# Fitting an antibody to a DUF2505 protein

The surface this antibody covers on its target, a DUF2505 domain-containing protein from Tetrasphaera, is built from helices, short stretches of strand and the loops between them. One patch offers a pair of arginines. A loop presents histidine, asparagine, leucine and proline in a row, and a helical face carries small nonpolar side chains between lysines and another histidine.

The target sequence: MRITESADLAGTPDEVFALRATEAFQDEKCLRTSPREHTVAVDEQGERTILRTTRAMPTHNLPDAARSMVGDELILDEVQDWGPPAADGSRRAQVTIKVHGAPISLAGTLKVYPTADGSHQALEADLKAKVPFIGGKIEKAAAPAISHGFDLEAEIINDWLAAGR

The starting antibody Fv: VH: QVQLVQSGAEVKKPGASVKVSCKAFGYTFTDYIMHWVRQAPGQGLEWVGWIWIEDGYANYAQKFQGRVTMTRDTSISTAYMELSRLRSDDTAVYYCARSLFGLSRMDIWGQGTMVTVSS VL: DIQMTQSPSSVSASVGDRVTIACRASESIRIDLNWYQQRPGKAPQLLIYAASFLQSGVPSRFSGSGSGTDFTLTINSLQPEDFATYYCQQNDDLPLTFGGGTKLEIK

Modelled complex:
């Protein structure tokens, strides 16, 4: 299933990146989803910055189709692999989200472009559940959560910019 | 504007059933869970159950299992709760409330529907 | 089931006062706690989620804290509109459960 999302951000691509690429920001992003446990890491590898989060989520809140796939515990591994600024001032990351122990994943690109009033963020990704007969149902059930996760991250960025952080 | 509008007050006799409706406005109905929460007069809040709007999967508190049915009609953005074999202690205001997938924080509530079961 | 215990059951305070309301879970719920305000004759409204994050549009005089089993809601500088009943609610496990409520009366 194809996922496309966009949001306007109140800061430049560099200002947005400076906030996002911190343990404090990634920690708040995870905590706002009420995980049972989570970890965050920011790893600089040359000109790349790799943002890693792991969240153990409750399963009682899942639709029946998704619950039968993940069992007792939902563990989400997210990686954002940010490259250096492009010549036009934009930044991009390769984004993956994987469900531990299940054939459910998202892979795509997150881009932040400069605009007159700040920047524009766009997600373009593919969500796949490689499960015979019900994979399409699982993708459809999970797609709203991925879209809302993107919106939440954009909201936190704008909240932090407004607070001068 | 995001809102939930519930059906009007009901007066029922013991042993009857009631079906309360909750119509959603201003958001994508199928992206959310709908909770039902009741409040007896002068008492606290009690969770009845939820329905996942997209697929219609419902989960009920054990206390209501076998007496409650939660359904929805996505063509008119409406959720329903039906409670059968009514007793006098089912007299309460019944609220619908939405939550975002996987979070179960009830951010928008209906105005409530008073259900009175006369003894 | 996870039992939620609120204290006090009621409190009287004056406009401008600081009030603290406690909520205790029967087992660890980490930070998976919400706070709701219910004004007389109205539906509940979400104030705080994940123990400490303010819902959009909620005044900054409200704050939440705690993790594990012990949580608090604090209202700084009480206003007349804060006259209400306050409920905590856990989302760690089914059934979802609420505290018994704390009625705040303003004198």
């Amino acid at each position: 299933m194809r996922i496309t999302e966009s949001a306007d951000l109140a800061g430049t691509p560099d200002e947005v990146f400076a906030l996002r690429a911190t343990e404090a920001f990634q920690d708040e992003k995870c905590l706002r989803t009420s995980p049972r446990e989570h970890t965050v890491a920011v790893d600089e590898q040359g000109e790349r910055t790799i943002l890693r989060t792991t969240r153990a989520m409750p399963t009682h809140n899942l639709p029946d189709a998704a619950r039968s796939m993940v069992g007792d515990e939902l563990i989400l591994d997210e990686v954002q692999d940010w490259g250096p600024p492009a010549a036009d001032g934009s930044r991009r990351a390769q984004v993956t989200i994987k469900v531990h122990g299940a054939p459910i994943s998202l892979a795509g690109t997150l881009k932040v472009y400069p605009t007159a009033d700040g920047s524009h963020q766009a997600l373009e990704a593919d969500l796949k559940a490689k499960v015979p007969f019900i994979g399409g149902k699982i993708e459809k059930a999970a797609a709203p959560a991925i879209s809302h996760g993107f919106d939440l991250e954009a909201e936190i960025i704008n909240d932090w910019l407004a607070a001068g952080r | 504007q995001v809102q939930l509008v519930q059906s009007g007050a009901e007066v029922k006799k013991p042993g009857a059933s009631v079906k309360v409706s909750c119509k959603a406005f201003g958001y994508t109905f199928t992206d959310y869970i709908m909770h039902w929460v009741r409040q007896a007069p002068g008492q606290g809040l009690e969770w009845v159950g939820w329905i996942w709007i997209e697929d219609g999967y419902a989960n009920y508190a054990q206390k209501f299992q076998g007496r409650v049915t939660m359904t929805r009609d996505t063509s008119i953005s409406t959720a329903y709760m039906e409670l059968s074999r009514l007793r006098s202690d089912d007299t309460a205001v019944y609220y619908c409330a939405r939550s975002l997938f996987g979070l179960s924080r009830m951010d928008i509530w209906g105005q409530g529907t008073m259900v009175t079961v006369s003894s | 089931d996870i039992q939620m215990t609120q204290s006090p059951s009621s409190v009287s305070a004056s406009v401008g006062d600081r009030v603290t309301i406690a909520c205790r879970a029967s087992e660890s719920i980490r930070i998976d706690l919400n706070w709701y305000q219910q004004r007389p004759g109205k539906a509940p409204q979400l104030l705080i989620y994940a123990a400490s994050f303010l819902q959009s549009g909620v005044p900054s005089r409200f704050s939440g804290s705690g993790s594990g089993t012990d949580f608090t809601l604090t209202i700084n500088s009480l206003q007349p509109e804060d006259f209400a009943t306050y409920y905590c609610q856990q989302n760690d496990d089914l059934p979802l459960t609420f505290g018994g409520g704390t009625k705040l009366e303003i004198k």

Structures and outcomes alike are computational here: a prediction, not an assay, decides each result. HC and LC mark the antibody's heavy and light chains, and numbering runs sequentially along each chain, without a standard antibody scheme. Each mutant is built on the running best and compared with it.

1. What would you anticipate for binding from HC S104→A + LC N91→D? A predicted decline, so the starting design stays. HC S104 in CDR-H3 hydrogen-bonds to target N61, and LC N91 in CDR-L3 makes a backbone hydrogen bond to target H60. The mutant cannot be placed reliably on the target. Losing a hydroxyl or adding a charge beside this target loop could be responsible.

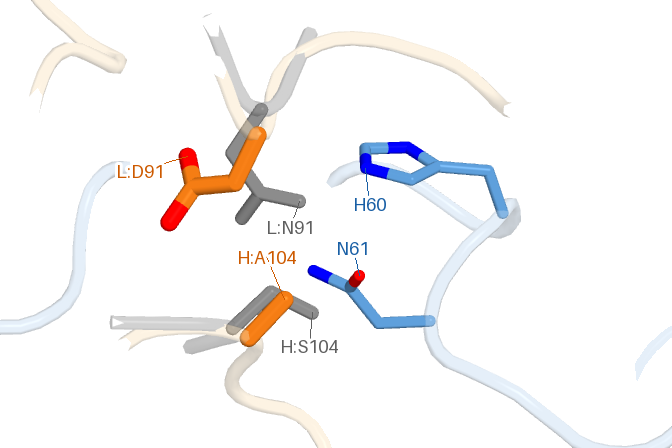
LC N91→D and HC S104→A beside target H60 and N61, with old side chains in gray, new ones in orange and target residues in blue. Here and below, any dashes link polar atoms that lie close in one sampled model; the description keeps to bonds found in a majority of the models.

2. HC Y57→D + LC D92→F: good idea or bad idea for binding? Good idea: predicted affinity rises, and both changes carry forward. In CDR-H2, HC D57 keeps the tyrosine's contact with target D64 and adds a hydrogen bond to its backbone, despite their like charges. LC F92 trades a salt bridge with target R36 for packing against it, keeping the backbone hydrogen bond there but losing the one to target H60. Either change could supply the gain.

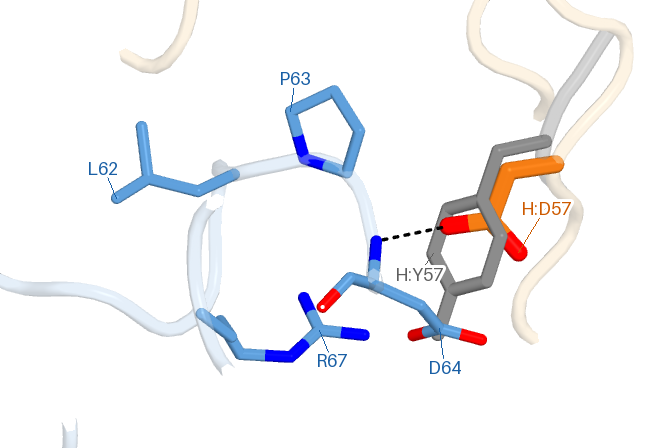
HC Y57→D with target L62, P63, D64 and R67.

3. Suppose LC A50→N were present: would the antibody be a poorer binder? Yes, it is predicted to be, and the change is dropped. This CDR-L2 alanine just grazes target L31 and S34. With asparagine, no dependable complex emerges, perhaps because a larger, polar side chain fits badly in that space.

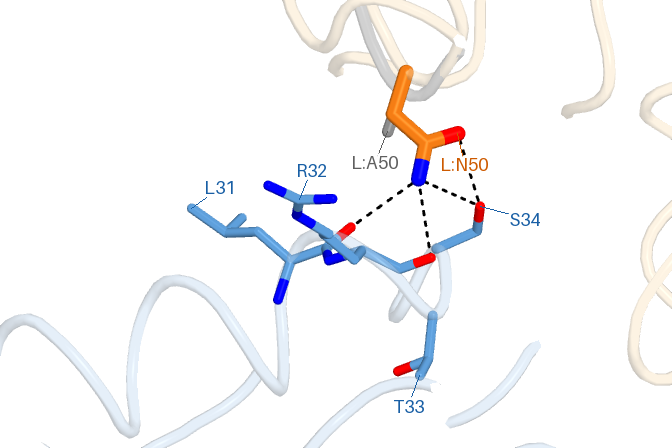
LC A50→N near target L31, R32, T33 and S34.

4. Does HC G102→V help or hurt? It hurts predicted binding badly, so glycine stays. This CDR-H3 residue makes a backbone hydrogen bond to target N61, while the mutant's placement is uncertain. Valine branches right beside the backbone, which may strain the loop or crowd its neighbors.

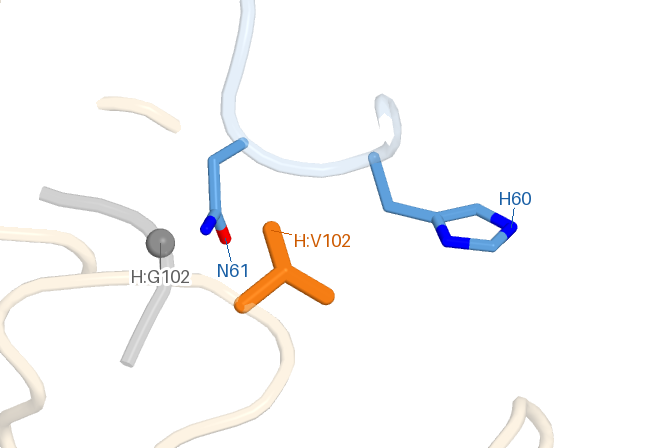
HC G102→V beside target H60 and N61.

5. Is LC I31→M + LC N91→L predicted to bind more strongly? No, it appears far weaker and is set aside. LC I31 in CDR-L1 rests against target L31, and LC N91 now only brushes target S34 and H60. The new contacts cannot be read with confidence. Flexible methionine may pack less well, or leucine may suit its polar surroundings poorly.

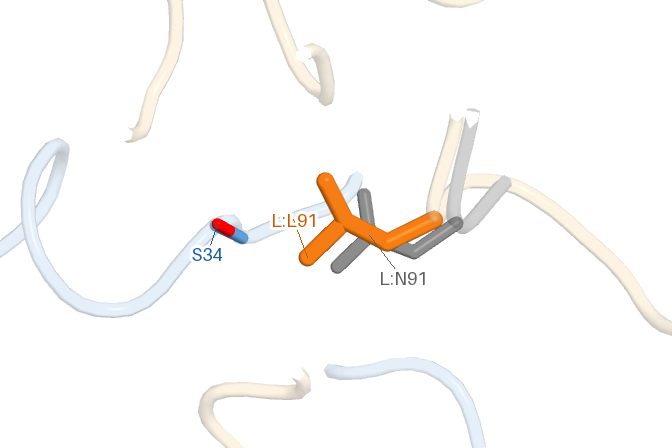
LC N91→L with target S34.

6. What is the expected affinity change for HC R105→Y + LC D32→I + LC F92→Q? None to speak of, so the running best stands. HC Y105 gives up the arginine's hydrogen bonds to target S34 and the backbone of target R32. LC I32 swaps a salt bridge with target R36 for packing on target S34, R36 and P58, while LC Q92 makes only faint contact. Elsewhere, HC G102 loses its bond to target N61, but HC F101 reaches target A141 and LC N91 bonds to target H60. The gains and losses may cancel.

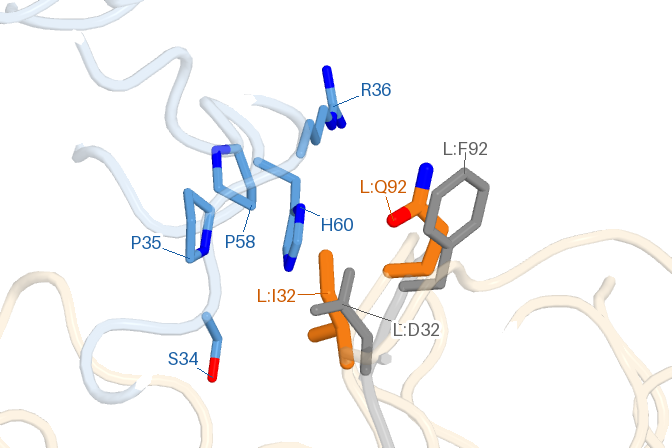
LC D32→I and LC F92→Q with target S34, P35, R36, P58 and H60.

7. If you tried HC F101→V, what would you expect for binding? A predicted improvement, and valine is kept. The CDR-H3 phenylalanine packs against target A145, whereas valine only skims target A141 and A145. HC W52 gains contact with target L62, and HC D57 stops packing on target D64. These contacts do not clearly explain the gain, though less bulk may let the loop settle more easily against the helix.

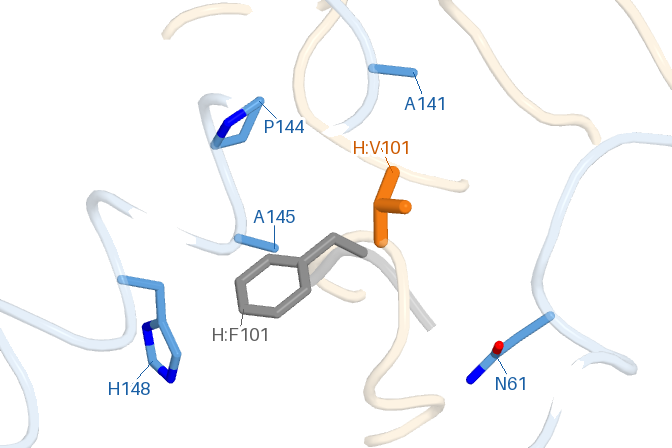
HC F101→V with target N61, A141, P144, A145 and H148.

8. Is HC S104→T + LC D32→E a good idea or a bad one? A bad one: computed binding drops sharply, and neither change is kept. Serine and threonine both sit lightly against target H60 and N61. LC D32 only grazes target S34 in the running best, while LC E32 forms a salt bridge with target R36, and HC D55 gains another with target K137. The contacts look favorable and leave the drop unexplained.

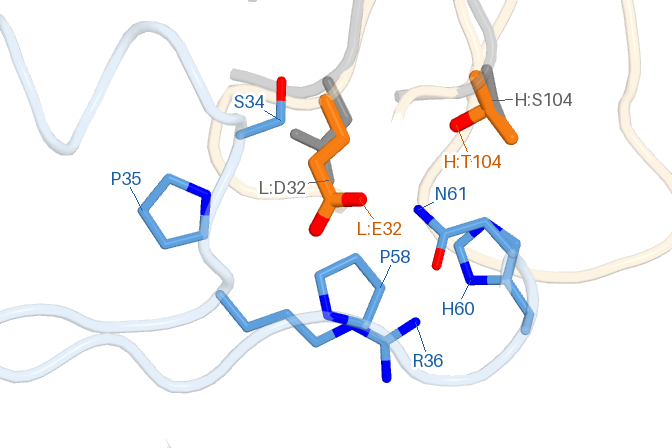
LC D32→E and HC S104→T with target S34, P35, R36, P58, H60 and N61.

9. Suppose the antibody carried HC V101→F + LC N91→D + LC F92→D: would it bind more poorly? Yes, far more poorly by prediction, so the mutant is discarded. It replaces the small valine near target A141 and A145, the asparagine near target H60 and the ring against target R36, and yields no trustworthy binding arrangement. Undoing mutant 7 probably contributes. LC D91 has now appeared in two losing mutants, though never alone.

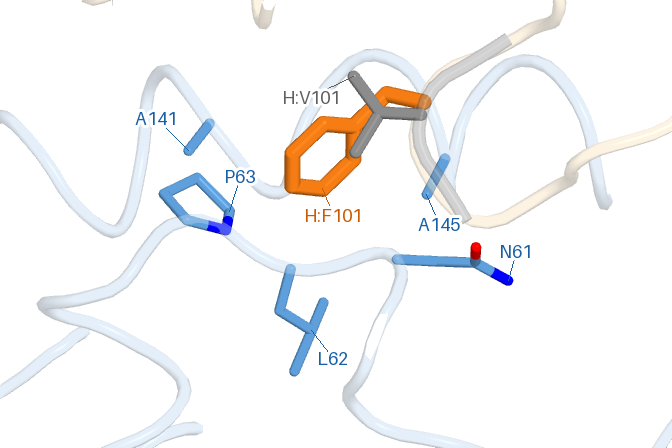
HC V101→F with target N61, L62, P63, A141 and A145.

10. Does HC G102→L + LC N91→S help or hurt? It helps predicted binding, and both changes join the running best. HC L102 reaches target L62 and L74, a hydrophobic patch that glycine has no side chain to cover. LC S91 touches target H60 as lightly as asparagine does. The new packing is the likelier cause, although neither change is isolated. Leucine branches farther from the backbone than the valine of mutant 4, which may explain their different fates.

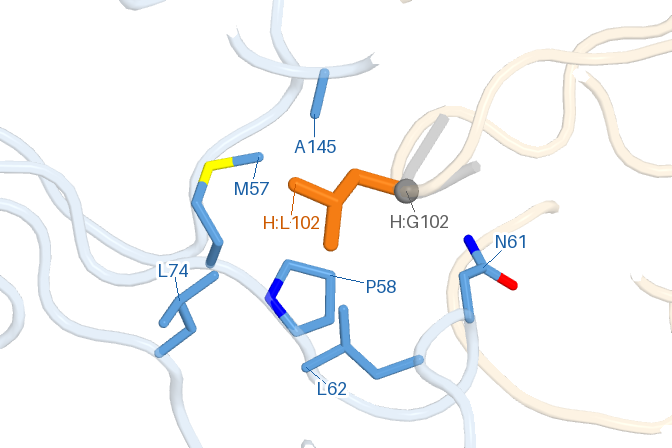
HC G102→L with target M57, P58, N61, L62, L74 and A145.

11. Is HC I33→T + HC L100→Y + LC F92→Y predicted to bind more strongly? Yes, it appears stronger, and all three carry forward. HC T33 in CDR-H1 loses a faint contact with target N61. HC Y100 keeps the packing on target H148, where an aromatic ring may suit histidine, and LC Y92 keeps both packing and backbone bond with target R36. HC D57 now packs against target P63 and D64, and HC V101 against target P144, while HC W52 leaves target A141. No single change can claim the credit.

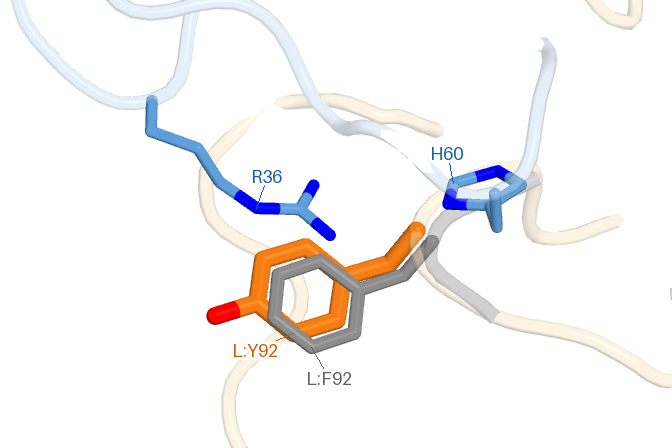
LC F92→Y beside target R36 and H60.

12. How is affinity expected to move with HC W52→Y + LC D32→N? Hardly at all, so the running best is unchanged. In CDR-H2, HC Y52 retains contact with target P63 and adds packing on target A141, plus a hydrogen bond to its backbone. LC N32 exchanges the salt bridge to target R36 for packing on target S34. HC D55 slips off target P63 and HC V101 off target A145, making this apparently an even trade.

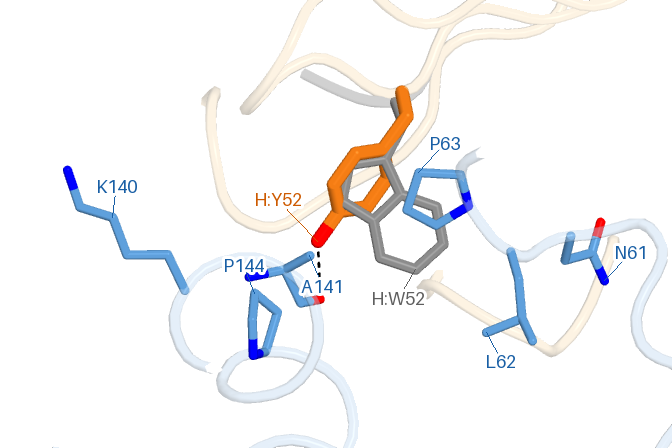
HC W52→Y with target N61, L62, P63, K140, A141 and P144.

13. What outcome would you anticipate from HC D57→K + HC S104→Q + LC Y49→D + LC Y92→T? A steep predicted decline, and all four are dropped. HC K57 loses the packing and backbone bond at target D64, despite its complementary charge, and LC T92 loses both at target R36. At framework position LC 49, a salt bridge replaces tyrosine's packing and hydrogen bond with target R32. HC Q104 still bonds to target N61, but HC R105 loses its bonds to target R32 and S34 and sits near the former's positive charge. These losses seem to outweigh new CDR-H3 hydrogen bonds to target H148 and E155.

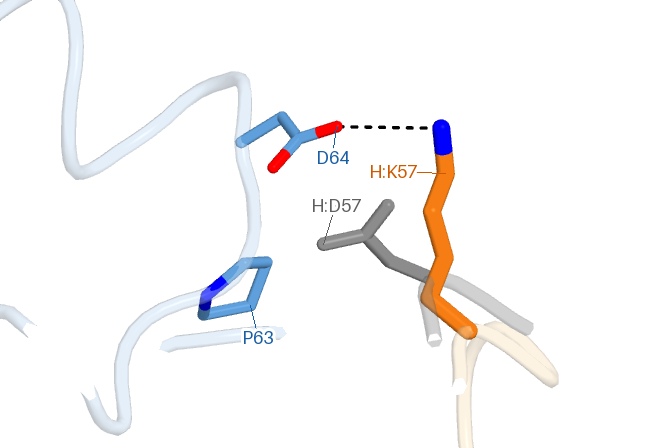
HC D57→K beside target P63 and D64.

14. HC Y32→H + HC W52→Y + LC D32→N + LC Y92→D: good idea or bad? Good idea: modelled affinity rises, and all four are kept. HC Y52 adds packing on target A141, and LC N32 leaves target R36 for target S34, which LC I31 now contacts too. LC D92 replaces ring packing with a salt bridge to target R36 and adds a backbone bond to target H60. Some HC packing on target P63 and P144 is lost. Only HC H32 and LC D92 distinguish this from mutant 12. Since neither residue at HC 32 steadily touches the target, the relocated salt bridge is the more plausible explanation.

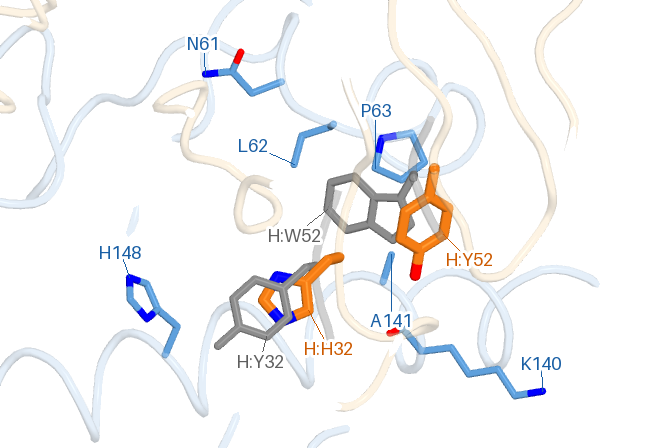
HC W52→Y and HC Y32→H with target N61, L62, P63, K140, A141 and H148.

Mutant 14 is the best design overall, with a confidently modelled interface and predicted binding far better than the start's. It carries HC Y32→H + I33→T + W52→Y + Y57→D + L100→Y + F101→V + G102→L and LC D32→N + N91→S, with LC 92 back at its original aspartate.

The final sequence: VH: QVQLVQSGAEVKKPGASVKVSCKAFGYTFTDHTMHWVRQAPGQGLEWVGWIYIEDGDANYAQKFQGRVTMTRDTSISTAYMELSRLRSDDTAVYYCARSYVLLSRMDIWGQGTMVTVSS VL: DIQMTQSPSSVSASVGDRVTIACRASESIRINLNWYQQRPGKAPQLLIYAASFLQSGVPSRFSGSGSGTDFTLTINSLQPEDFATYYCQQSDDLPLTFGGGTKLEIK

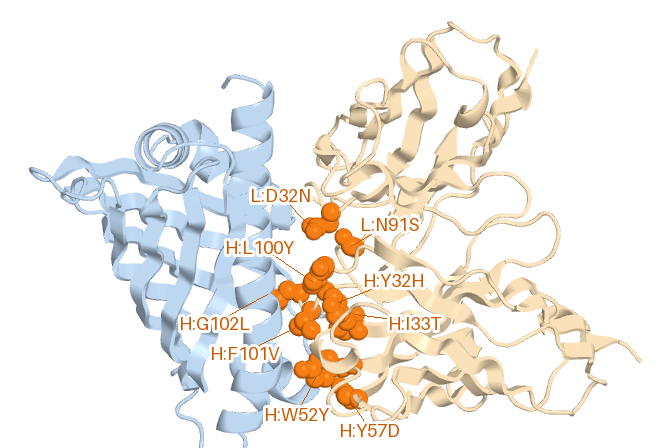
The whole final complex, with the target in pale blue, the antibody in pale orange and side chains that differ from the start as orange spheres.

So what does this target want from a binder? Around the target loop from H60 to D64, the predictions favor packing combined with small hydrogen-bonding residues. Aromatic HC W50 and Y52 cover the loop, HC L102 reaches target L62 and L74, and HC D57, HC S104 and LC S91 supply hydrogen bonds.

On the helical face, they favor a compact side chain at HC 101, the only gain shown by a lone change. In the best design, HC Y100 lies against target H148, and acidic HC E54 and D55 pair with target K140 and K137.

At the arginine patch, the favored arrangement holds target R32 with aromatic LC Y49 and F53, while HC R105 bonds to its backbone. Target R36 accepts an aromatic residue or aspartate at LC 92, depending on the neighbors, and the best design pairs aspartate there with neutral LC N32.

The predictions argue against valine at HC 102 and asparagine at LC 50. Replacing HC S104, or putting aspartate or leucine at LC 91, also looks risky, though that evidence comes only from combined changes. An added salt bridge is not enough by itself to promise better predicted binding.